A tryptophan lies on an exposed strand of our target, an SCP domain-containing protein from Streptosporangiales, its bulky ring followed by a run of glycines. A 67-residue minibinder is modelled against this strand.

The target sequence: MAGTRPALPDSTTPEFQAEALAEANAYRAKHHAPPLAMDPELNAYAKERAATRSEQSGLDAGHTGLRKGTGENIFWGGGSEAMPGSAAVKNWYDEISSYDFAAAKFSSDSGHFTQLVWKGSTKVGIGRVSGNTGEYVETYIVFVFEPPGNMEGAFAENVLRA

The starting binder: QRTFTYEENVEVTLRIGEATVELNGKLVMTLWKDGTFIMYPRNLVTEENVERMLRIRRELLKELRSQ

This is the structural model for those sequences.
């Protein structure tokens, strides 16, 4: 039964955060966005967000309760072990195939991509929770961005072509 | 690859070692034969749909592993 349950335990490590950040910044460089800098307070917040998202086992609680002035990307998956940052970052980046650069506006099919490469976002917090269900290891990964991306009217100047 | 209606409102695209699942025309799960999966919660909405996808995961794994 997917549904309400206690939060999955924290599985965030400095090695995980460094790998995830490096992957994100590699994609940002391709799109002429400056590298994100990890922020310790945002890391703590992202871990809290990942934990609360995991309480509903894959239900899309969305960005309910998200701190004003931040943006958020959420990843949920499973496998033989806790999933790496590159799995989340690639999954978000692959939404580039659905983004219309000429229209330069928000779409739910590309919102993770546009937030990932958003030029105006300068800080990030990175968290991961994971737990073994008996069938697979479940993983939630959250990035919290500051300032937020996906601001109406600002896509053309913030989401550049590679 | 092969795309077919799996059950009500569910379309599966089956490739070698990989399956993608759409619910009501929106991507909801990608699954690999090693059991790894990614869910797309923005398109799932309800506990019932999540349970449905986890069941379909188990069924499709059998198919993927028999290729």
């Amino acid at each position: 039964m997917a549904g309400t349950r206690p939060a999955l335990p924290d599985s965030t490590t400095p090695e995980f955060q460094a790998e995830a950040l490096a992957e994100a910044n590699a994609y940002r460089a391709k799109h002429h966005a400056p590298p994100l800098a990890m922020d310790p307070e945002l890391n703590a917040y992202a871990k809290e967000r990942a934990a609360t998202r995991s309480e509903q086992s894959g239900l899309d609680a969305g960005h309910t309760g998200l701190r004003k002035g931040t943006g958020e990307n959420i990843f949920w998956g499973g496998g033989s072990e806790a999933m790496p940052g590159s799995a989340a970052v690639k999954n978000w980046y692959d939404e580039i195939s659905s983004y219309d650069f000429a229209a330069a506006k928000f779409s739910s099919d590309s919102g993770h991509f546009t937030q990932l490469v958003w030029k105006g976002s300068t800080k990030v917090g990175i968290g991961r929770v994971s737990g073994n269900t008996g069938e697979y290891v479940e993983t939630y990964i959250v990035f919290v961005f500051e300032p937020p991306g996906n601001m109406e009217g600002a896509f053309a100047e913030n989401v550049l072509r590679a | 690859q092969r795309t077919f209606t799996y059950e009500e409102n569910v379309e599966v695209t089956l490739r070698i070692g990989e399956a993608t699942v759409e619910l009501n025309g929106k991507l909801v799960m990608t699954l690999w034969k090693d059991g790894t999966f990614i869910m797309y919660p923005r398109n799932l909405v309800t506990e019932e749909n999540v349970e449905r996808m986890l069941r379909i995961r188990r069924e499709l794994l059998k198919e993927l592993r028999s290729q």

All structures and binding outcomes here are computed, and none has been measured. At the start, binder residues F37 and M39, on strand 5, form backbone hydrogen bonds with target G78 and W76, while the binder's helix rests against target L59 and Y136. Each trial makes substitutions in the template, meaning the best binder so far, and is judged against it.

Q: True or false: F37W+E47Q is predicted to outperform the starting template in binding the target.

A: True, and it becomes the template. Binder W37 keeps the phenylalanine's contacts with target G77, G78 and Y136 and also reaches target W76. Glycines leave their backbone uncovered, which plausibly suits a broader ring. On the helix, Q47 only grazes the target where E47 lay against its A2, G3 and L59, and binder V50 now meets that leucine. Either substitution could be responsible.

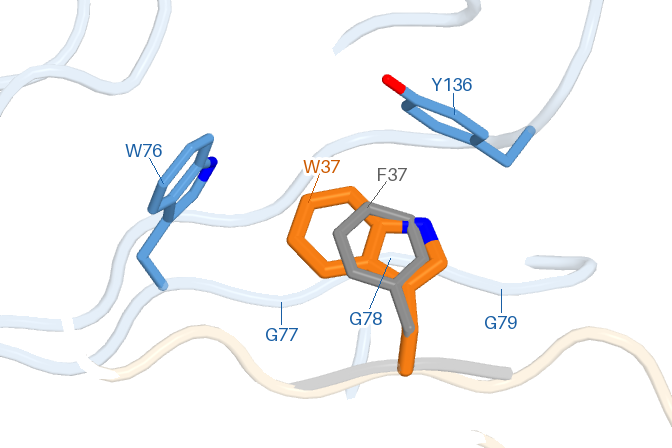
F37W beside target W76, G77, G78 and Y136, with the old side chain gray, the new one orange and target residues blue. Only one of the repeated predictions is pictured each time, with dashes for its possible hydrogen bonds; the text counts only contacts that most of the models share.

Q: Would N43Y+T46L bind the target less well than the template?

A: Yes, far less well in the prediction. In the binder's loop, Y43 gains a hydrogen bond to target D109, and L46 brushes target D60 instead of L59. However, binder P41 leaves target D60 and W76, and binder I38 leaves target N91. The lost packing may outweigh the new bond.

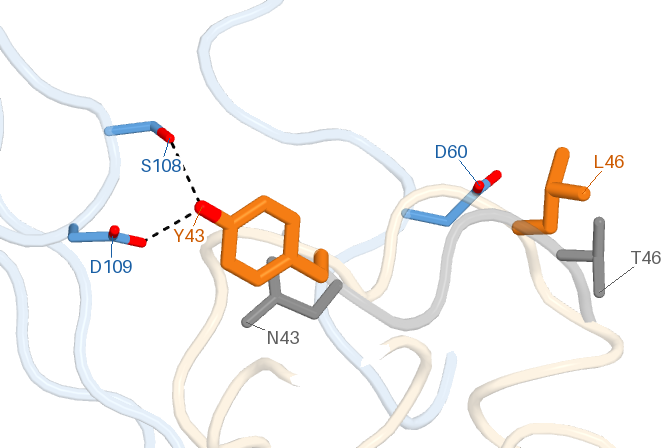
N43Y+T46L with target D60, S108 and D109.

Q: Does T36S+I38S improve binding to the target?

A: No, it makes predicted binding worse. Binder position 36 stays at the fringe. S38 still touches target F75, but replaces isoleucine's packing against target N91 with a hydrogen bond. A small polar group may be poor compensation for nonpolar bulk here.

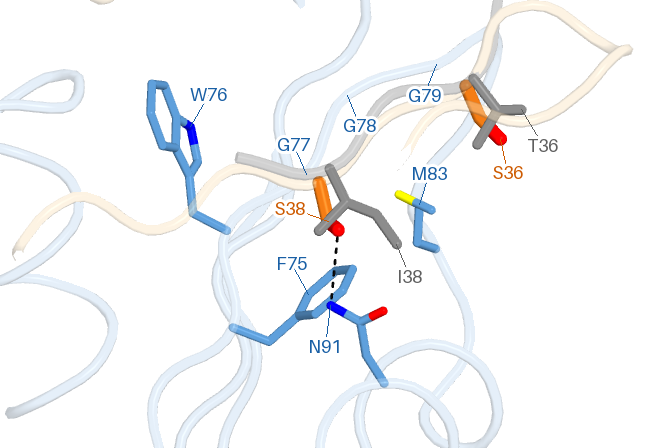
T36S+I38S with target F75, G78, M83 and N91.

Q: True or false: W37F+Q47P would outperform the template.

A: False, it is predicted to underperform. Binder P47 settles against target L59, but F37 no longer reaches target W76, and binder R57 loses its salt bridge to target E135. Both the smaller ring and a proline in the helix are possible causes.

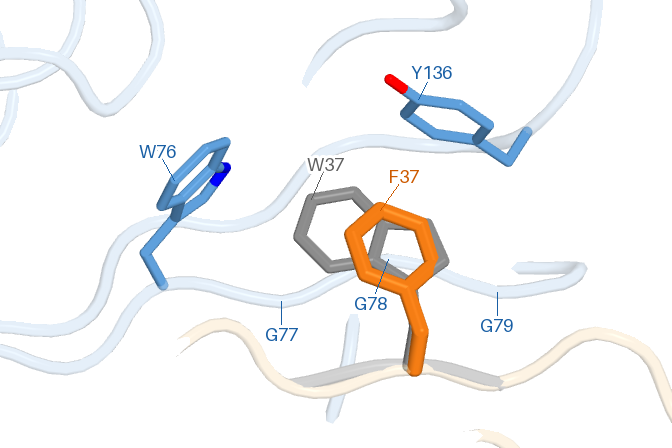
W37F with target W76 through G79 and Y136.

Q: Would W37D+M39Y bind less well than the template?

A: Yes, predicted binding is far weaker. The variant cannot be placed reliably, so its contacts are unknown. In the template, both positions pair with the target strand and lean on its W76. Aspartate puts a charge where a broad ring lay, and tyrosine may fit less easily than flexible methionine.

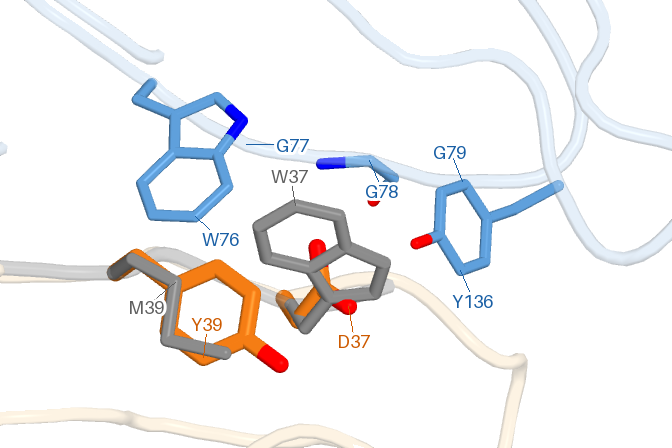
W37D+M39Y laid onto the template's pose, with target W76 through G79 and Y136.

Q: Does W37F+R57E improve binding?

A: No, it is computed to be far worse, and no trustworthy arrangement emerges. The template's R57 forms a salt bridge with target E135 and rests on target Y136. Glutamate could turn that attraction into repulsion, just as the ring at binder position 37 shrinks.

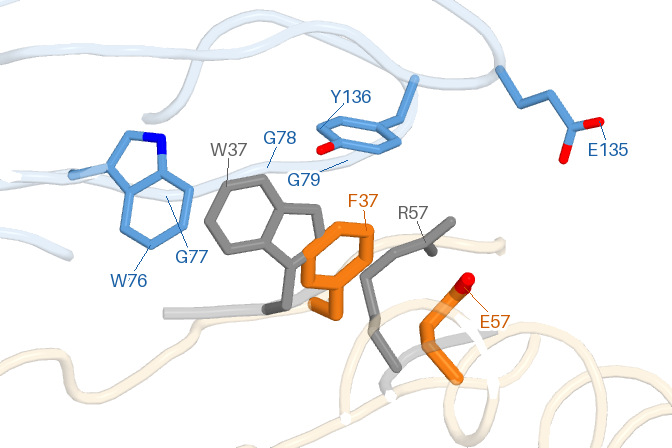
W37F+R57E with target W76, G78, E135 and Y136.

Q: True or false: N9G+T30K+L54K would bind better than the template.

A: True, by prediction, and all three substitutions are carried forward. Binder L54 only skimmed target Y136, whereas K54 hydrogen bonds to target Q56, a polar partner suited to lysine's amino group. K30 edges toward target N91, and position 9 stays out of contact. Binder W37 also picks up target E138, though binder R57 loses its salt bridge. The credit cannot be divided.

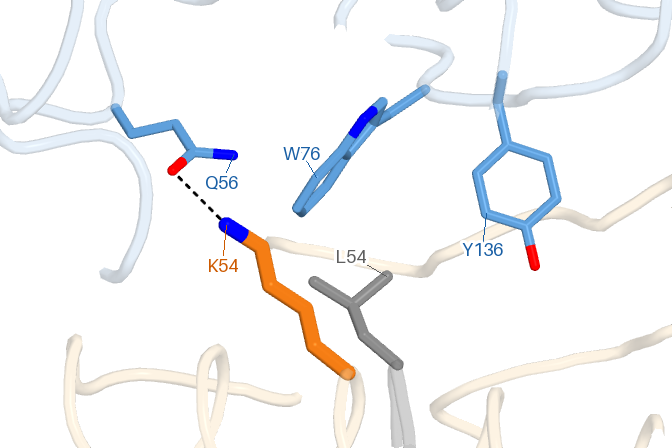
L54K with target Q56, W76 and Y136.

Q: Would Y40N+N43Y bind less well than the template?

A: No, it is expected to bind better, and it becomes the template. Binder position 40 gives up its hydrogen bond and packing with target N91, while Y43 hydrogen bonds to target S108 and D109, a loop that N43 hardly reached. Binder K30 now bonds to target N91 and forms a salt bridge with target D94, and binder L44 pairs backbones with target D60.

N43Y fared badly alongside T46L on an earlier template, so its value seems to depend on its surroundings. Perhaps removing the ring at position 40 makes room for K30 and lets the loop settle.

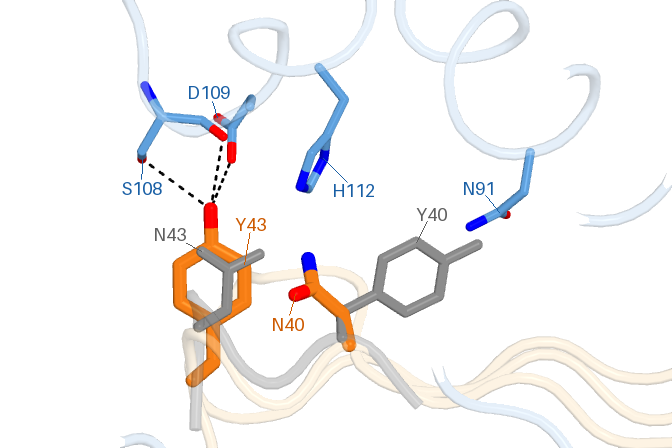
Y40N+N43Y with target N91, S108, D109 and H112.

Q: Does K30T+W37F+Q47E improve binding?

A: No, restoring these starting residues worsens modelled binding. T30 loses lysine's links to target N91 and D94, F37 loses target W76 and E138, and E47 lies against target A2. Threonine has neither lysine's reach nor its charge, which may account for part of the decline.

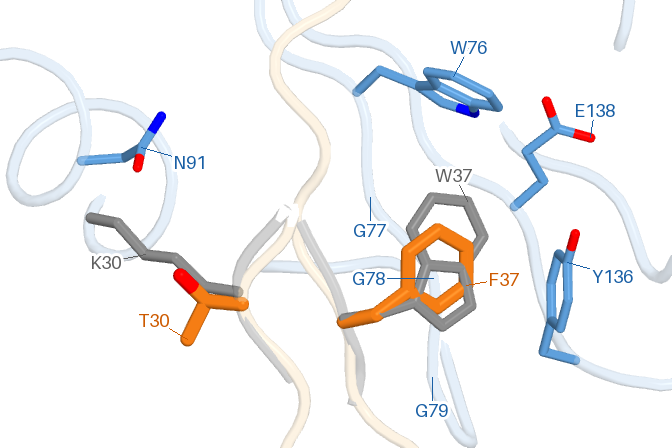
K30T+W37F with target W76, N91, Y136 and E138.

Q: True or false: T46L+S66K would outperform the template.

A: False, the two are predicted to roughly tie, so the template stays. L46 drops threonine's faint contact with target L59, and binder position 66 remains off the interface. The binder's K30 salt bridge and L44 backbone bond disappear too, suggesting that neither is indispensable.

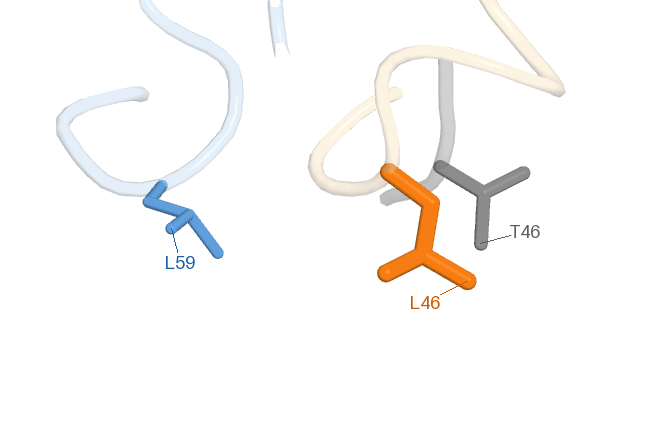
T46L with target L59.

Q: Would I38V+R57K bind less well than the template?

A: Yes, less well according to the model. V38 retains target F75 but, being a carbon shorter, loses target N91. K57 keeps the positive charge yet only grazes target Y136, where arginine's flat end group may lie more comfortably. Both substitutions are conservative, and both give up packing.

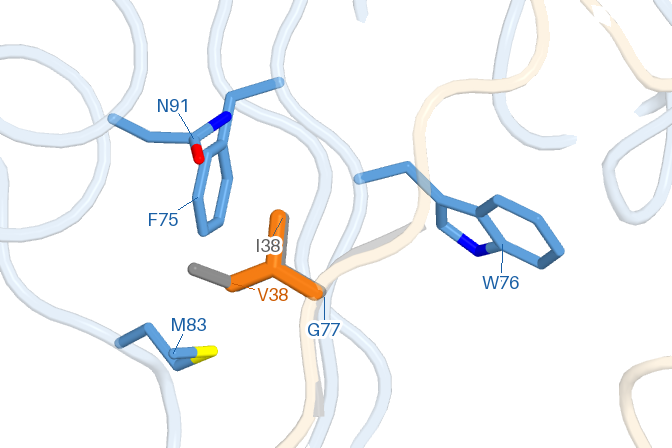
I38V with target F75, M83 and N91.

Q: Does I38T+P41A improve binding?

A: No, computed binding is worse. T38 is branched like isoleucine but smaller and more polar, and it holds target F75 while losing N91. A41 still touches target W76, but binder L44 loses its backbone bond to target D60, possibly because the loop is looser without proline.

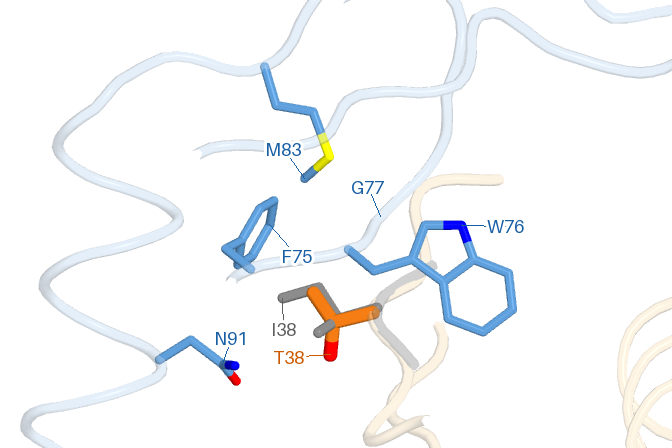
I38T with target F75, M83 and N91.

Q: True or false: M39K+Q47R+R57I would outperform the template.

A: False, it is predicted to fall far behind, with no dependable placement on the target. Lysine brings a charge where methionine lay against target W76, and isoleucine removes the arginine that rested on target Y136. Either could hurt, as could a bulky arginine near target L59.

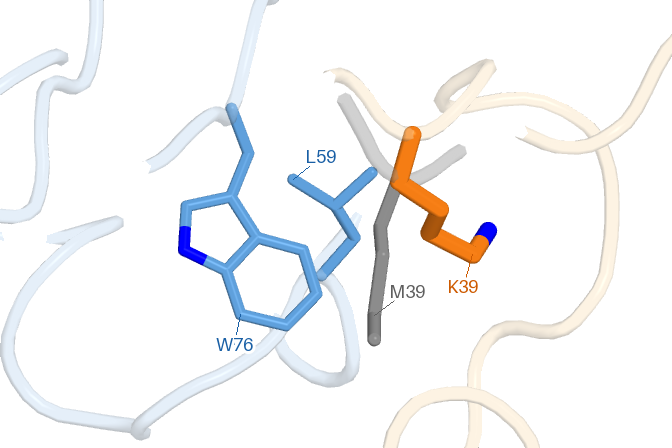
M39K with target L59 and W76.

Q: Would W37F+I38T bind less well than the template?

A: Yes, by a large predicted margin. F37 keeps target W76 this time but loses target E138. T38 loses target N91, and so does binder K30. Trimming neighboring side chains on the pairing strand may compound the cost.

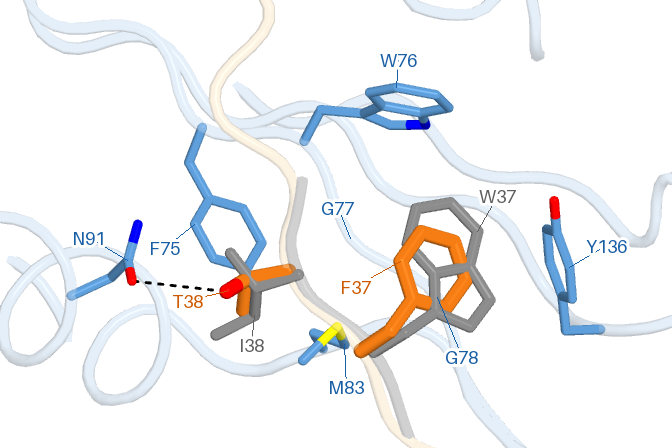
W37F+I38T with target F75, W76, N91 and Y136.

Q: Does W37N+L44Y improve binding?

A: No, modelled binding is much worse. N37 preserves the backbone bond to target G78 and hydrogen bonds to target Y136, but no longer covers the target's W76, G77, G78 or E138. Y44 loses the backbone bond to target D60. Polar contacts appear unable to replace the ring's broad surface.

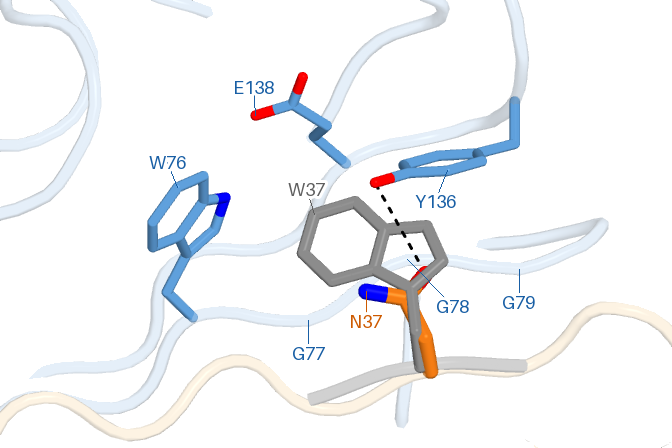
W37N with target W76 through G79, Y136 and E138.

Q: True or false: W37L+Q47M would bind better than the template.

A: False, it is expected to bind far worse, and its position on the target is uncertain. The template's Q47 scarcely meets the target, whereas its W37 is central. That makes leucine the likelier culprit, since it is nonpolar but lacks a flat aromatic face.

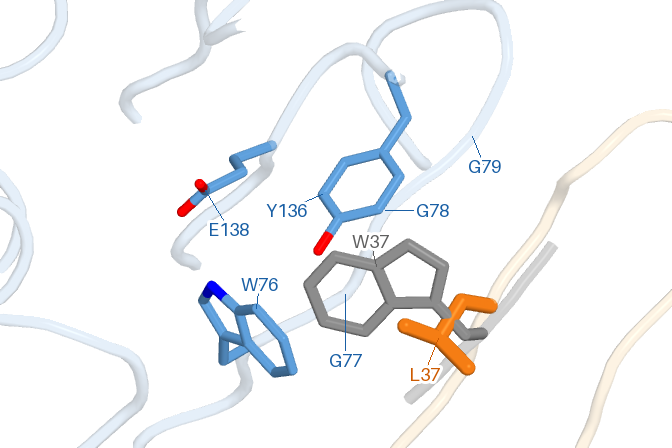
W37L with target W76 through G79, Y136 and E138.

Q: Would G35L+T36I+V50I bind less well than the template?

A: Yes, far less well in the calculation. Despite their extra bulk, L35 and I36 still only skim target G78 and G79. I50 loses valine's packing against target L59, and the binder's polar links to target S57, D60 and D94 go, though others form. Losing glycine might also strain the backbone, but the contacts leave the size of the drop unexplained.

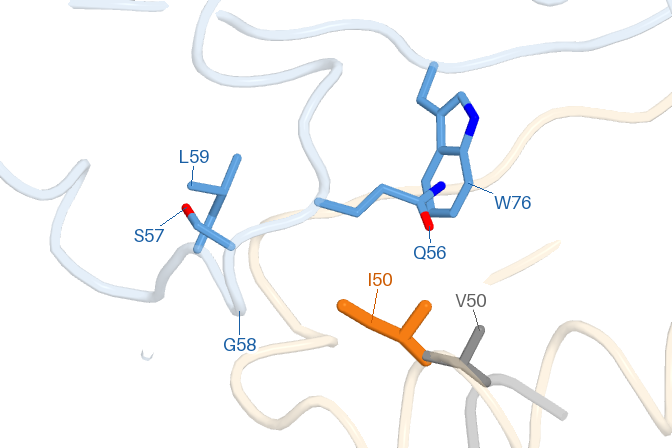
V50I with target Q56 through L59 and W76.

Q: Does W32R+W37F improve binding?

A: No, it lowers predicted binding. Binder position 32 has no lasting target contact either way, so any effect there is probably indirect. F37 again loses target E138, and new contacts from binder K54 and R58 to target W76 and E135 do not appear to compensate.

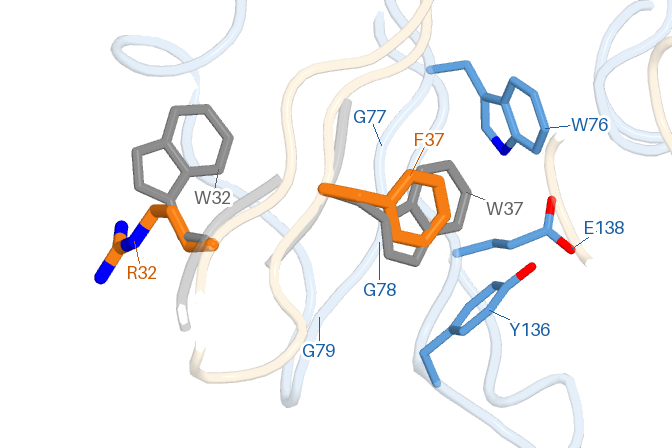
W32R+W37F with target W76 through G79, Y136 and E138.

The best design overall is the template from the eighth trial, carrying N9G+T30K+F37W+Y40N+N43Y+E47Q+L54K. It is predicted to bind far better than the start, with a confidently modelled interface.

Its sequence: QRTFTYEEGVEVTLRIGEATVELNGKLVMKLWKDGTWIMNPRYLVTQENVERMKRIRRELLKELRSQ

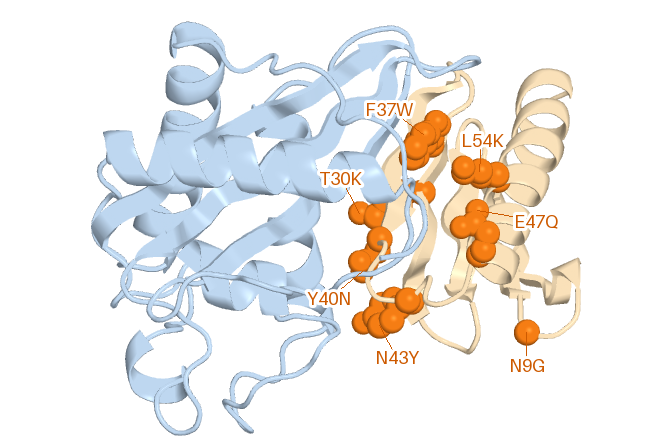
The final complex, with the target pale blue, the binder pale orange and side chains that differ from the start as orange spheres.

For this target, the predictions favor a binder strand that pairs with the backbone of target W76 and G78 and covers the surface around them. They favor tryptophan at binder position 37, spanning the target's glycines, W76, Y136 and E138, and isoleucine at 38, reaching both target F75 and N91. Every replacement of either fared worse, although each came with other substitutions. Nonpolar M39 and P41 on the binder complete the packing around target W76.

Around that core, the favored binder has K30 facing target N91 and D94, Y43 bonding to target S108 and D109 with the smaller N40 nearby, V50 against target L59, K54 near target S57, and R57 on target Y136. The predictions argue against smaller side chains at binder positions 37 and 38 and, more tentatively, against charge at 37 or 39, losing arginine at 57, or adding bulk at 35, 36 and 50 together.